Side-chain swaps in a minibinder for a DUF1320 protein

The target, a DUF1320 domain-containing protein from Deinococcus cellulosilyticus: MYLSITDLTTKMQKTVLLSKVDDEGTKVLDLTPSTEEDPNPQYDRVMQALEAACELADSHIGMRYPVPLDPCPKVVRDRCLDIAIYELWSRKGISPESADEIVERKYTAAVKWLEQVGEGKAVLPIPNPPAETPTTPSGSPIAVRTAERRGW

The starting binder, 91 residues long: GDEEVREEVERLLRKGDLPRAQVIIMQAIRRGRSAELVEYITRQLIRRIVRAGLFRFLAYVVRKLKEVARKRREIREIMERFEREVEEILQ

In silico complex, binder last:
Amino acid sequence: MYLSITDLTTKMQKTVLLSKVDDEGTKVLDLTPSTEEDPNPQYDRVMQALEAACELADSHIGMRYPVPLDPCPKVVRDRCLDIAIYELWSRKGISPESADEIVERKYTAAVKWLEQVGEGKAVLPIPNPPAETPTTPSGSPIAVRTAERRGW
Amino acid sequence: GDEEVREEVERLLRKGDLPRAQVIIMQAIRRGRSAELVEYITRQLIRRIVRAGLFRFLAYVVRKLKEVARKRREIREIMERFEREVEEILQ
């Protein structure tokens, strides 16, 4: 996980966050960690969005880099945050005629950048990066032929 | 429901959006979708990854899906079968 709730609450006004996760209508934002004994649906919705964003990032990055990233570069964390905010926003629908347009543009740019990382067109700013240009996908002619024989 | 998840994954796979398809499958496992659905959509994802020759990504996907399925025995067994099939391909 590359994101914390603090990362989110630093960027997203609490009244806005409440509006995206208060399905129960409590009108009080409560992000106390959920447990089996004391479930917290608002916390769970926030964590689901943060996790989904980080998993999408890892699914792209993992095409070229070992994941999870440790340490996680700031640019990756920031793009995950853009995606997580979009996930929370989209729970209530997105209108192209509102401030939602900025959230959607940040999401689109984040996903496009992640695609470029997975394709080898962008290089992550990490300590000790891969020493060479991106290699071909890790597949041998034998593995492709074996997959065909097994019906893949 | 299960039908909507299946249709969304199939749509993403036709577009070649394999990372998003994987995320949807992970969410389906966490949300308690049927083992039959999960097995089907996972098989479709693996088939597309294999046909694209993305074997590093294949290894990552199988590992991640096993982690997500840890608490659901039937799903965990499905992922273990996929892992064995994938290992045969990678040898």
């Amino acid at each position: 996980m590359y994101l914390s709730i603090t990362d989110l609450t630093t960027k997203m006004q609490k009244t806005v966050l409440l509006s995206k996760v208060d399905d129960e209508g409590t009108k009080v934002l409560d992000l106390t960690p959920s447990t089996e004994e004391d479930p917290n649906p608002q916390y769970d919705r926030v964590m689901q969005a943060l996790e989904a964003a980080c998993e999408l990032a890892d699914s792209h990055i993992g095409m070229r880099y070992p994941v999870p990233l440790d340490p996680c570069p700031k640019v990756v964390r920031d793009r995950c945050l853009d995606i997580a905010i979009y996930e929370l926003w989209s729970r209530k629908g997105i209108s192209p005629e509102s401030a939602d347009e900025i959230v959607e543009r940040k999401y689109t740019a984040a996903v496009k950048w992640l695609e470029q990382v997975g394709e080898g067109k962008a290089v992550l700013p990490i300590p000790n990066p891969p020493a060479e240009t991106p290699t071909t996908p890790s597949g041998s002619p034998i593995a492709v032929r074996t997959a065909e024989r097994r019906g893949w | 429901g299960d039908e909507e998840v299946r249709e969304e994954v199939e749509r993403l796979l036709r577009k070649g959006d394999l990372p998003r398809a994987q995320v949807i499958i992970m969410q389906a496992i966490r949300r308690g979708r049927s083992a039959e659905l999960v097995e089907y959509i996972t098989r479709q994802l693996i088939r597309r990854i294999v046909r694209a020759g993305l074997f590093r990504f294949l290894a990552y996907v199988v590992r991640k899906l096993k982690e997500v399925a840890r608490k659901r025995r039937e799903i965990r067994e499905i992922m273990e079968r996929f892992e064995r099939e994938v290992e045969e391909i990678l040898q």

The site has two main parts. Binder helices 2 and 4 meet a helical stretch of the target that carries acidic E51, E55 and D58 alongside L56, S59 and M63. Binder helices 3 and 5, with the start of helix 4, meet the target's C-terminal segment, from A143 to W152.

Every effect on binding described here, like every structure, is computed rather than measured. Each step makes one or more swaps in the running best, initially the starting binder. Residues below belong to the binder unless marked as the target's.

Q: True or false: R43W, F57D and K64H together would boost predicted affinity for the target.

A: False; predicted affinity falls sharply. Beforehand, R43 rests against target W152, F57 lies on target S59 and M63, and K64 only grazes target E55. The variant has no reliable modelled placement, and this step cannot separate the three swaps.

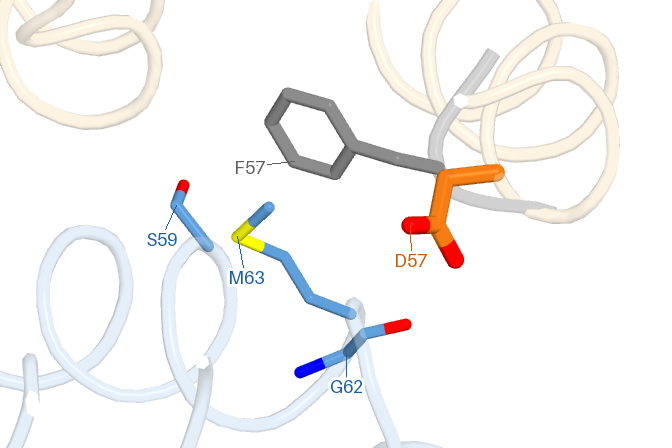
F57D, overlaid on the earlier pose near target S59, G62 and M63, with the old side chain gray, the new one orange and target residues blue. Here and below, any dashes link polar atoms that lie close in one sampled model; the discussion ignores those that don't recur across predictions.

Q: Would R20Y be a gain or a loss for binding?

A: A large predicted loss. R20, on helix 2, hydrogen-bonds to target Y107, and with tyrosine there no convincing complex forms. A rigid, neutral ring probably cannot reproduce the reach and charged tip of arginine.

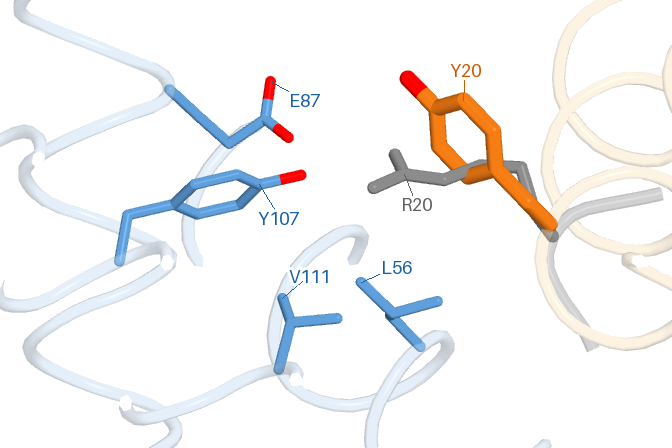
R20Y beside target L56, E87, Y107 and V111.

Q: Relative to the running best, is the variant with P19V, F55L and I89E a tighter or a looser binder?

A: Much looser, by prediction. P19 normally sits against target S59 and H60, F55 against a target patch including A143 and V144, and I89 against target A143, A147 and W152. The variant's position is uncertain. A charge in the nonpolar surroundings of I89 is a plausible cost, though any of the swaps could contribute.

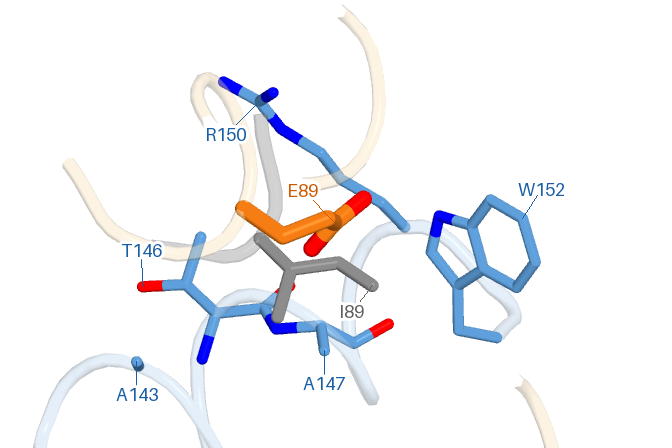
I89E among target A143, T146, A147, R150 and W152.

Q: True or false: F82L would raise the binder's affinity.

A: False; computed affinity stays about level. Leucine leans on target W152 from helix 5 as phenylalanine does, suggesting that this contact needs no aromatic ring. The running best keeps F82.

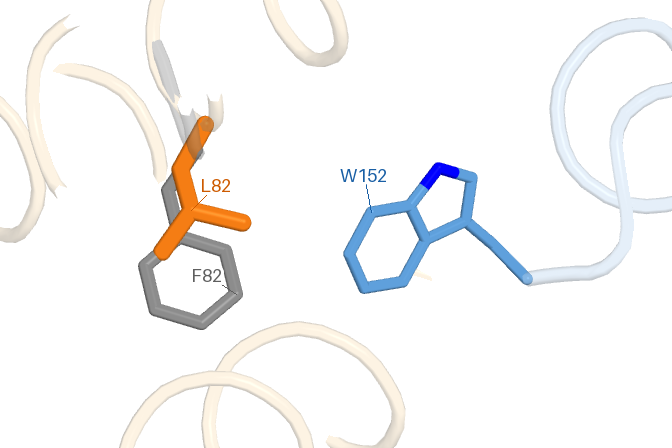
F82L next to target W152.

Q: Would R31Y be a gain or a loss for binding?

A: A predicted gain. R31, on helix 2, hardly reaches target Q48, whereas tyrosine settles against it. The flat ring probably adds contact surface at this edge of the site. R31Y joins the running best.

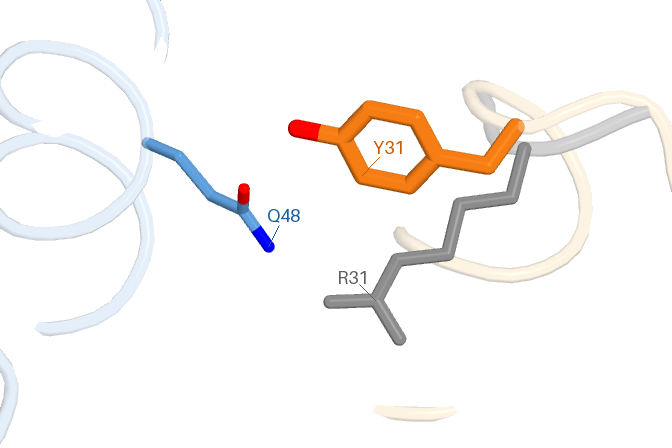
R31Y next to target Q48.

Q: Is the R30K variant tighter or looser than the running best?

A: Looser in the prediction, so R30 stays. Both arginine and lysine form a salt bridge with target E55, and the contacts do not explain the difference.

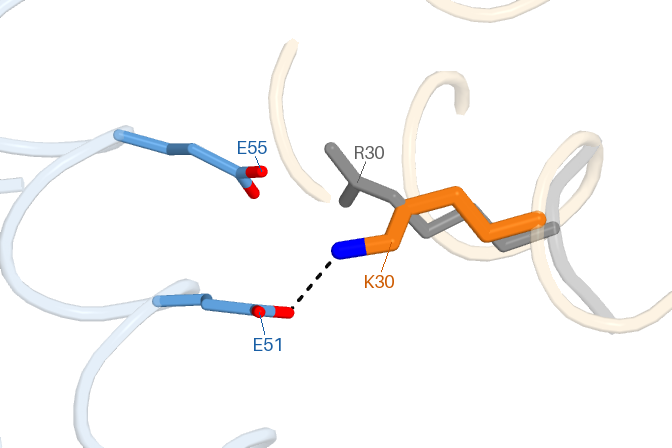
R30K with target E51 and E55.

Q: True or false: V23I, I46A and F55V together would boost affinity.

A: False; expected affinity drops steeply. In the running best, V23 touches target E55 and L56, I46 touches target W152, and F55 covers target G139, A143 and V144. The variant finds no dependable fit. Shrinking two nonpolar side chains may leave gaps, and enlarging V23 may crowd the target helix, but neither effect is isolated.

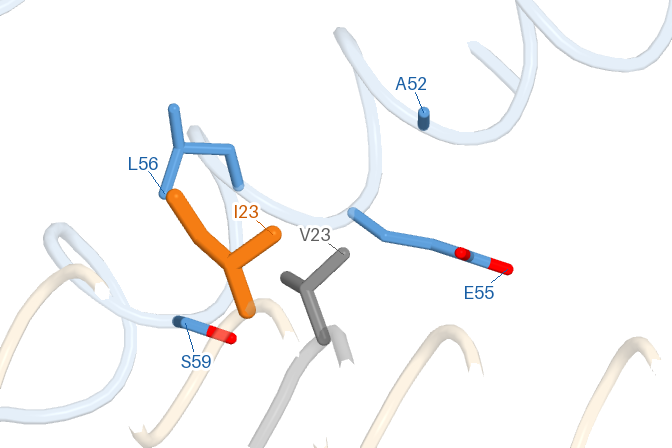
V23I, overlaid on the earlier pose near target A52, E55, L56 and S59.

Q: Would V23L, R30L and E88Q together be a gain or a loss?

A: A heavy computed loss. R30 and E88 form salt bridges with target E55 and R150 respectively, and the swaps remove both binder charges while adding bulk where V23 meets the target helix. No trustworthy complex emerges. Losing charge pairs in both parts of the site could explain this, as could crowding at position 23.

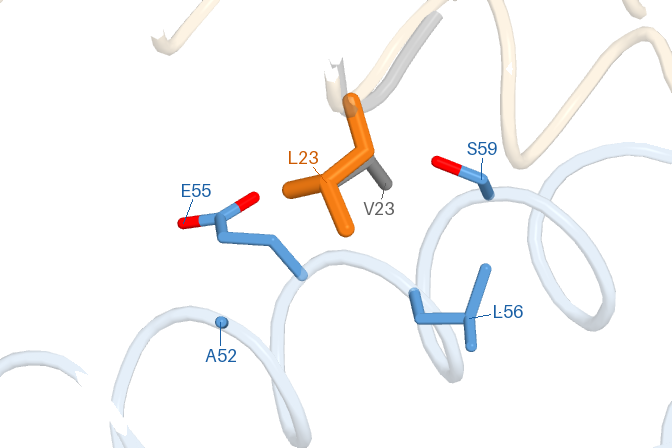
V23L with target A52, E55, L56 and S59.

Q: Does R20A make a tighter or a looser binder than the running best?

A: A far looser one, as modelled. R20 lies along target L56 and hydrogen-bonds to target Y107. Alanine is short and cannot make that bond, and the variant has no clear placement. Since tyrosine also fares badly, the position seems to need arginine's particular chemistry more than bulk.

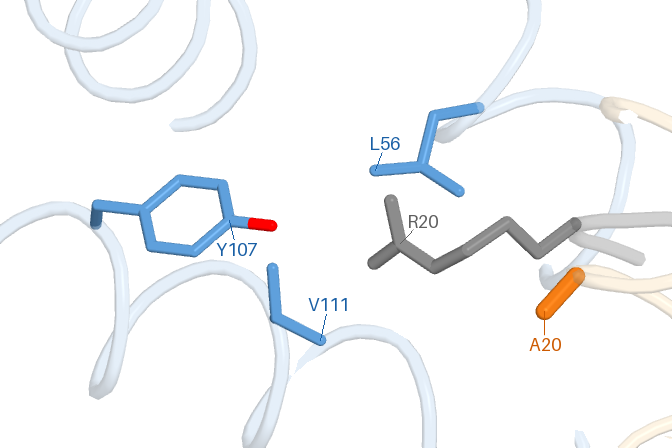
R20A with target L56, Y107 and V111.

Q: True or false: F57D alone would improve affinity.

A: False; predicted affinity goes far down. F57 rests on target M63, and with aspartate the bound arrangement becomes uncertain. A short, negative side chain probably covers methionine poorly and may be repelled by the acidic target helix. This swap could be enough to account for the first step's result.

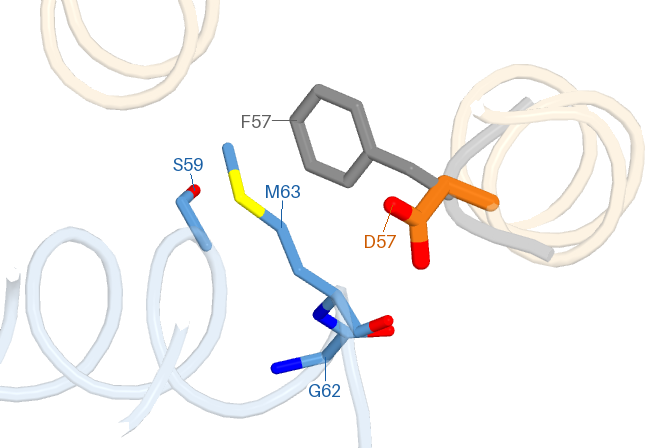
F57D, overlaid on the earlier pose near target S59, G62 and M63.

Q: Would R43F be a gain or a loss for binding?

A: A predicted loss. Phenylalanine contacts target W152 as arginine does, but V50 loses its own contact with that tryptophan, while R56 picks up target P134. The ring may disturb how the target's tail sits against helix 3.

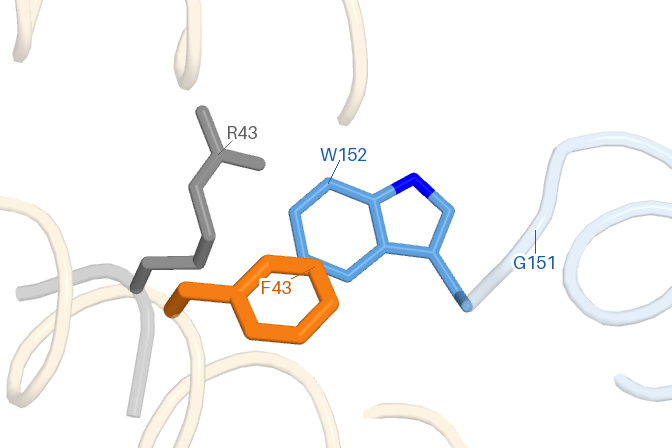
R43F beside target G151 and W152.

Q: With R30H, V50Y and R51L, is the binder tighter or looser than the running best?

A: Much looser, by computation. Before the swaps, R30 pairs with target E55, V50 touches target W152, and R51 just brushes it. Afterwards the binder cannot be placed reliably. Mostly neutral histidine may forfeit the salt bridge, and tyrosine may crowd the target's tail, but their shares are unknown.

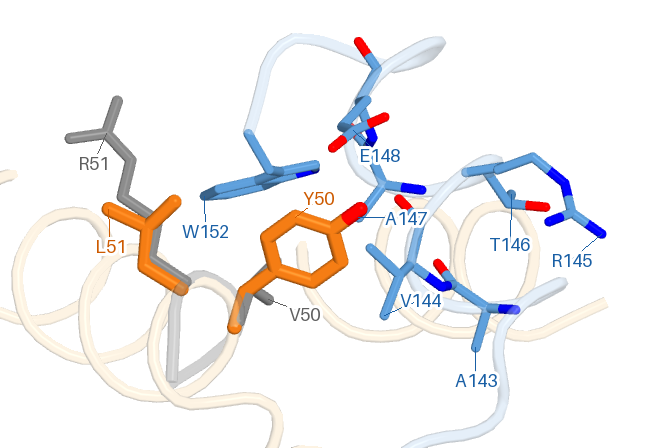
V50Y and R51L, overlaid on the earlier pose near target A143 through E148 and W152.

Q: True or false: I46R, R56K and I89Q together would strengthen binding.

A: False; modelled binding weakens greatly. I46 and I89 both flank target W152, I89 also meets target A147, and R56 only skims target M63 and R64. The variant yields no credible complex. Charged or polar groups in place of the isoleucines probably spoil the tryptophan's nonpolar surroundings, although R56K cannot be excluded.

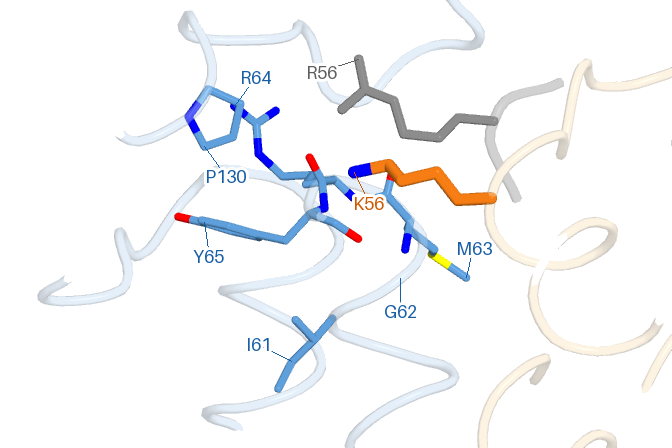
R56K, overlaid on the earlier pose near target I61 through Y65 and P130.

Q: Would R30K, R47Y and F57R together be a gain or a loss?

A: A large predicted gain. R57 keeps phenylalanine's contact with target M63 and adds a hydrogen bond to the backbone of target S59. Unlike aspartate, arginine offers a long nonpolar stem and a hydrogen-bond donor, which may suit this spot. K30 pairs with target E51 as well as E55, while Y47 lacks the steady contact R47 has with target W152.

Elsewhere, V23 gains target A52, Q27 hydrogen-bonds to target E55, and R56 reaches target T133. P19 and Q22 let go of target S59, and R20 of target L56. No single swap can take the credit, and R30K alone is a predicted loss. All three enter the running best.

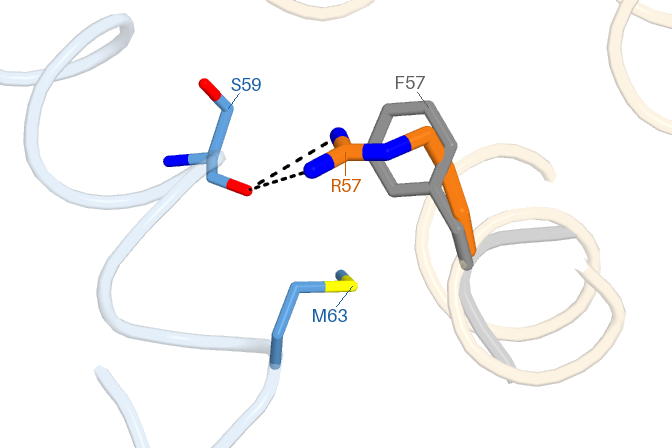
F57R near target S59 and M63, with the old binder overlaid on the new pose.

Q: Relative to the running best, is the variant with M26I, R51H and Y60F tighter or looser?

A: Tighter, by prediction. Where R51 scarcely meets target W152, H51 lies against it and hydrogen-bonds to its backbone. I26 keeps methionine's contact with target E55. F60 gives up tyrosine's hydrogen bonds to the backbone of target D58 and S59 but still covers target S59, G62, M63 and V67.

K64 gains a salt bridge with target E55, while Q27 loses its bond to that residue and R56 leaves target T133. The closer hold on the tryptophan may help, though the swaps are not tested separately. All three are kept.

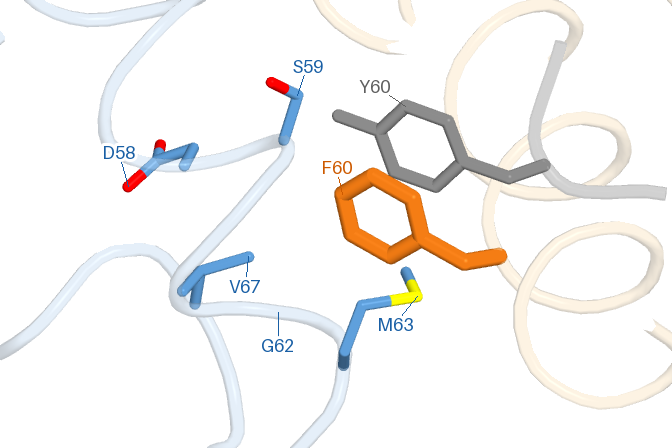
Y60F with target D58, S59, G62, M63 and V67.

The overall best design carries M26I, R30K, R31Y, R47Y, R51H, F57R and Y60F. It is predicted to bind far better than the start, and its interface is modelled with confidence.

Its sequence: GDEEVREEVERLLRKGDLPRAQVIIIQAIKYGRSAELVEYITRQLIYRIVHAGLFRRLAFVVRKLKEVARKRREIREIMERFEREVEEILQ

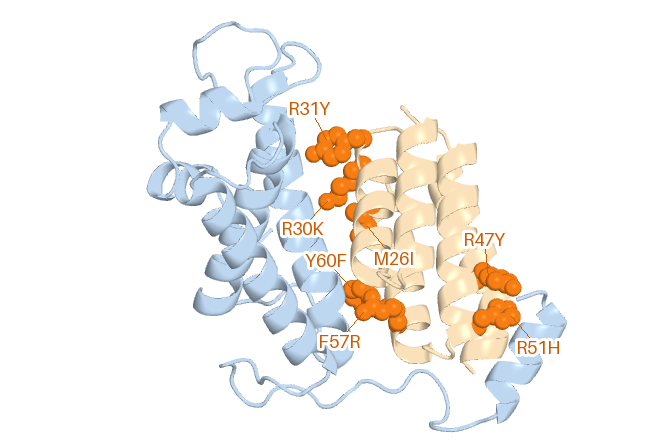
The whole final complex, with the target pale blue, the binder pale orange and side chains that differ from the start as orange spheres.

Along the target's acidic helix, the predictions favor positive side chains around nonpolar contacts. In the final model K30 and K64 pair with target E55, V23 and I26 lie against the helix, and F60 covers target M63 and V67. Position 57 does best with arginine, though that evidence comes from a combined step. Single swaps support tyrosine at 31, which ends up touching target Q48 and hydrogen-bonding to target E51, and arginine at 20, which engages target Y107 and E87.

At the target's tail, the predictions favor surrounding its W152 with R43, I46, H51, E85, I89 and either phenylalanine or leucine at 82; Y47 also touches it in the final model. F55 covers target A143 and V144, and E88 pairs with target R150.

The predictions argue against tyrosine or alanine at 20, aspartate at 57 and phenylalanine at 43. More tentatively, since these swaps come only in groups, they discourage enlarging V23 or V50, shrinking I46 or F55, putting polar groups at 46 or 89, and removing the charge at 30 or 88.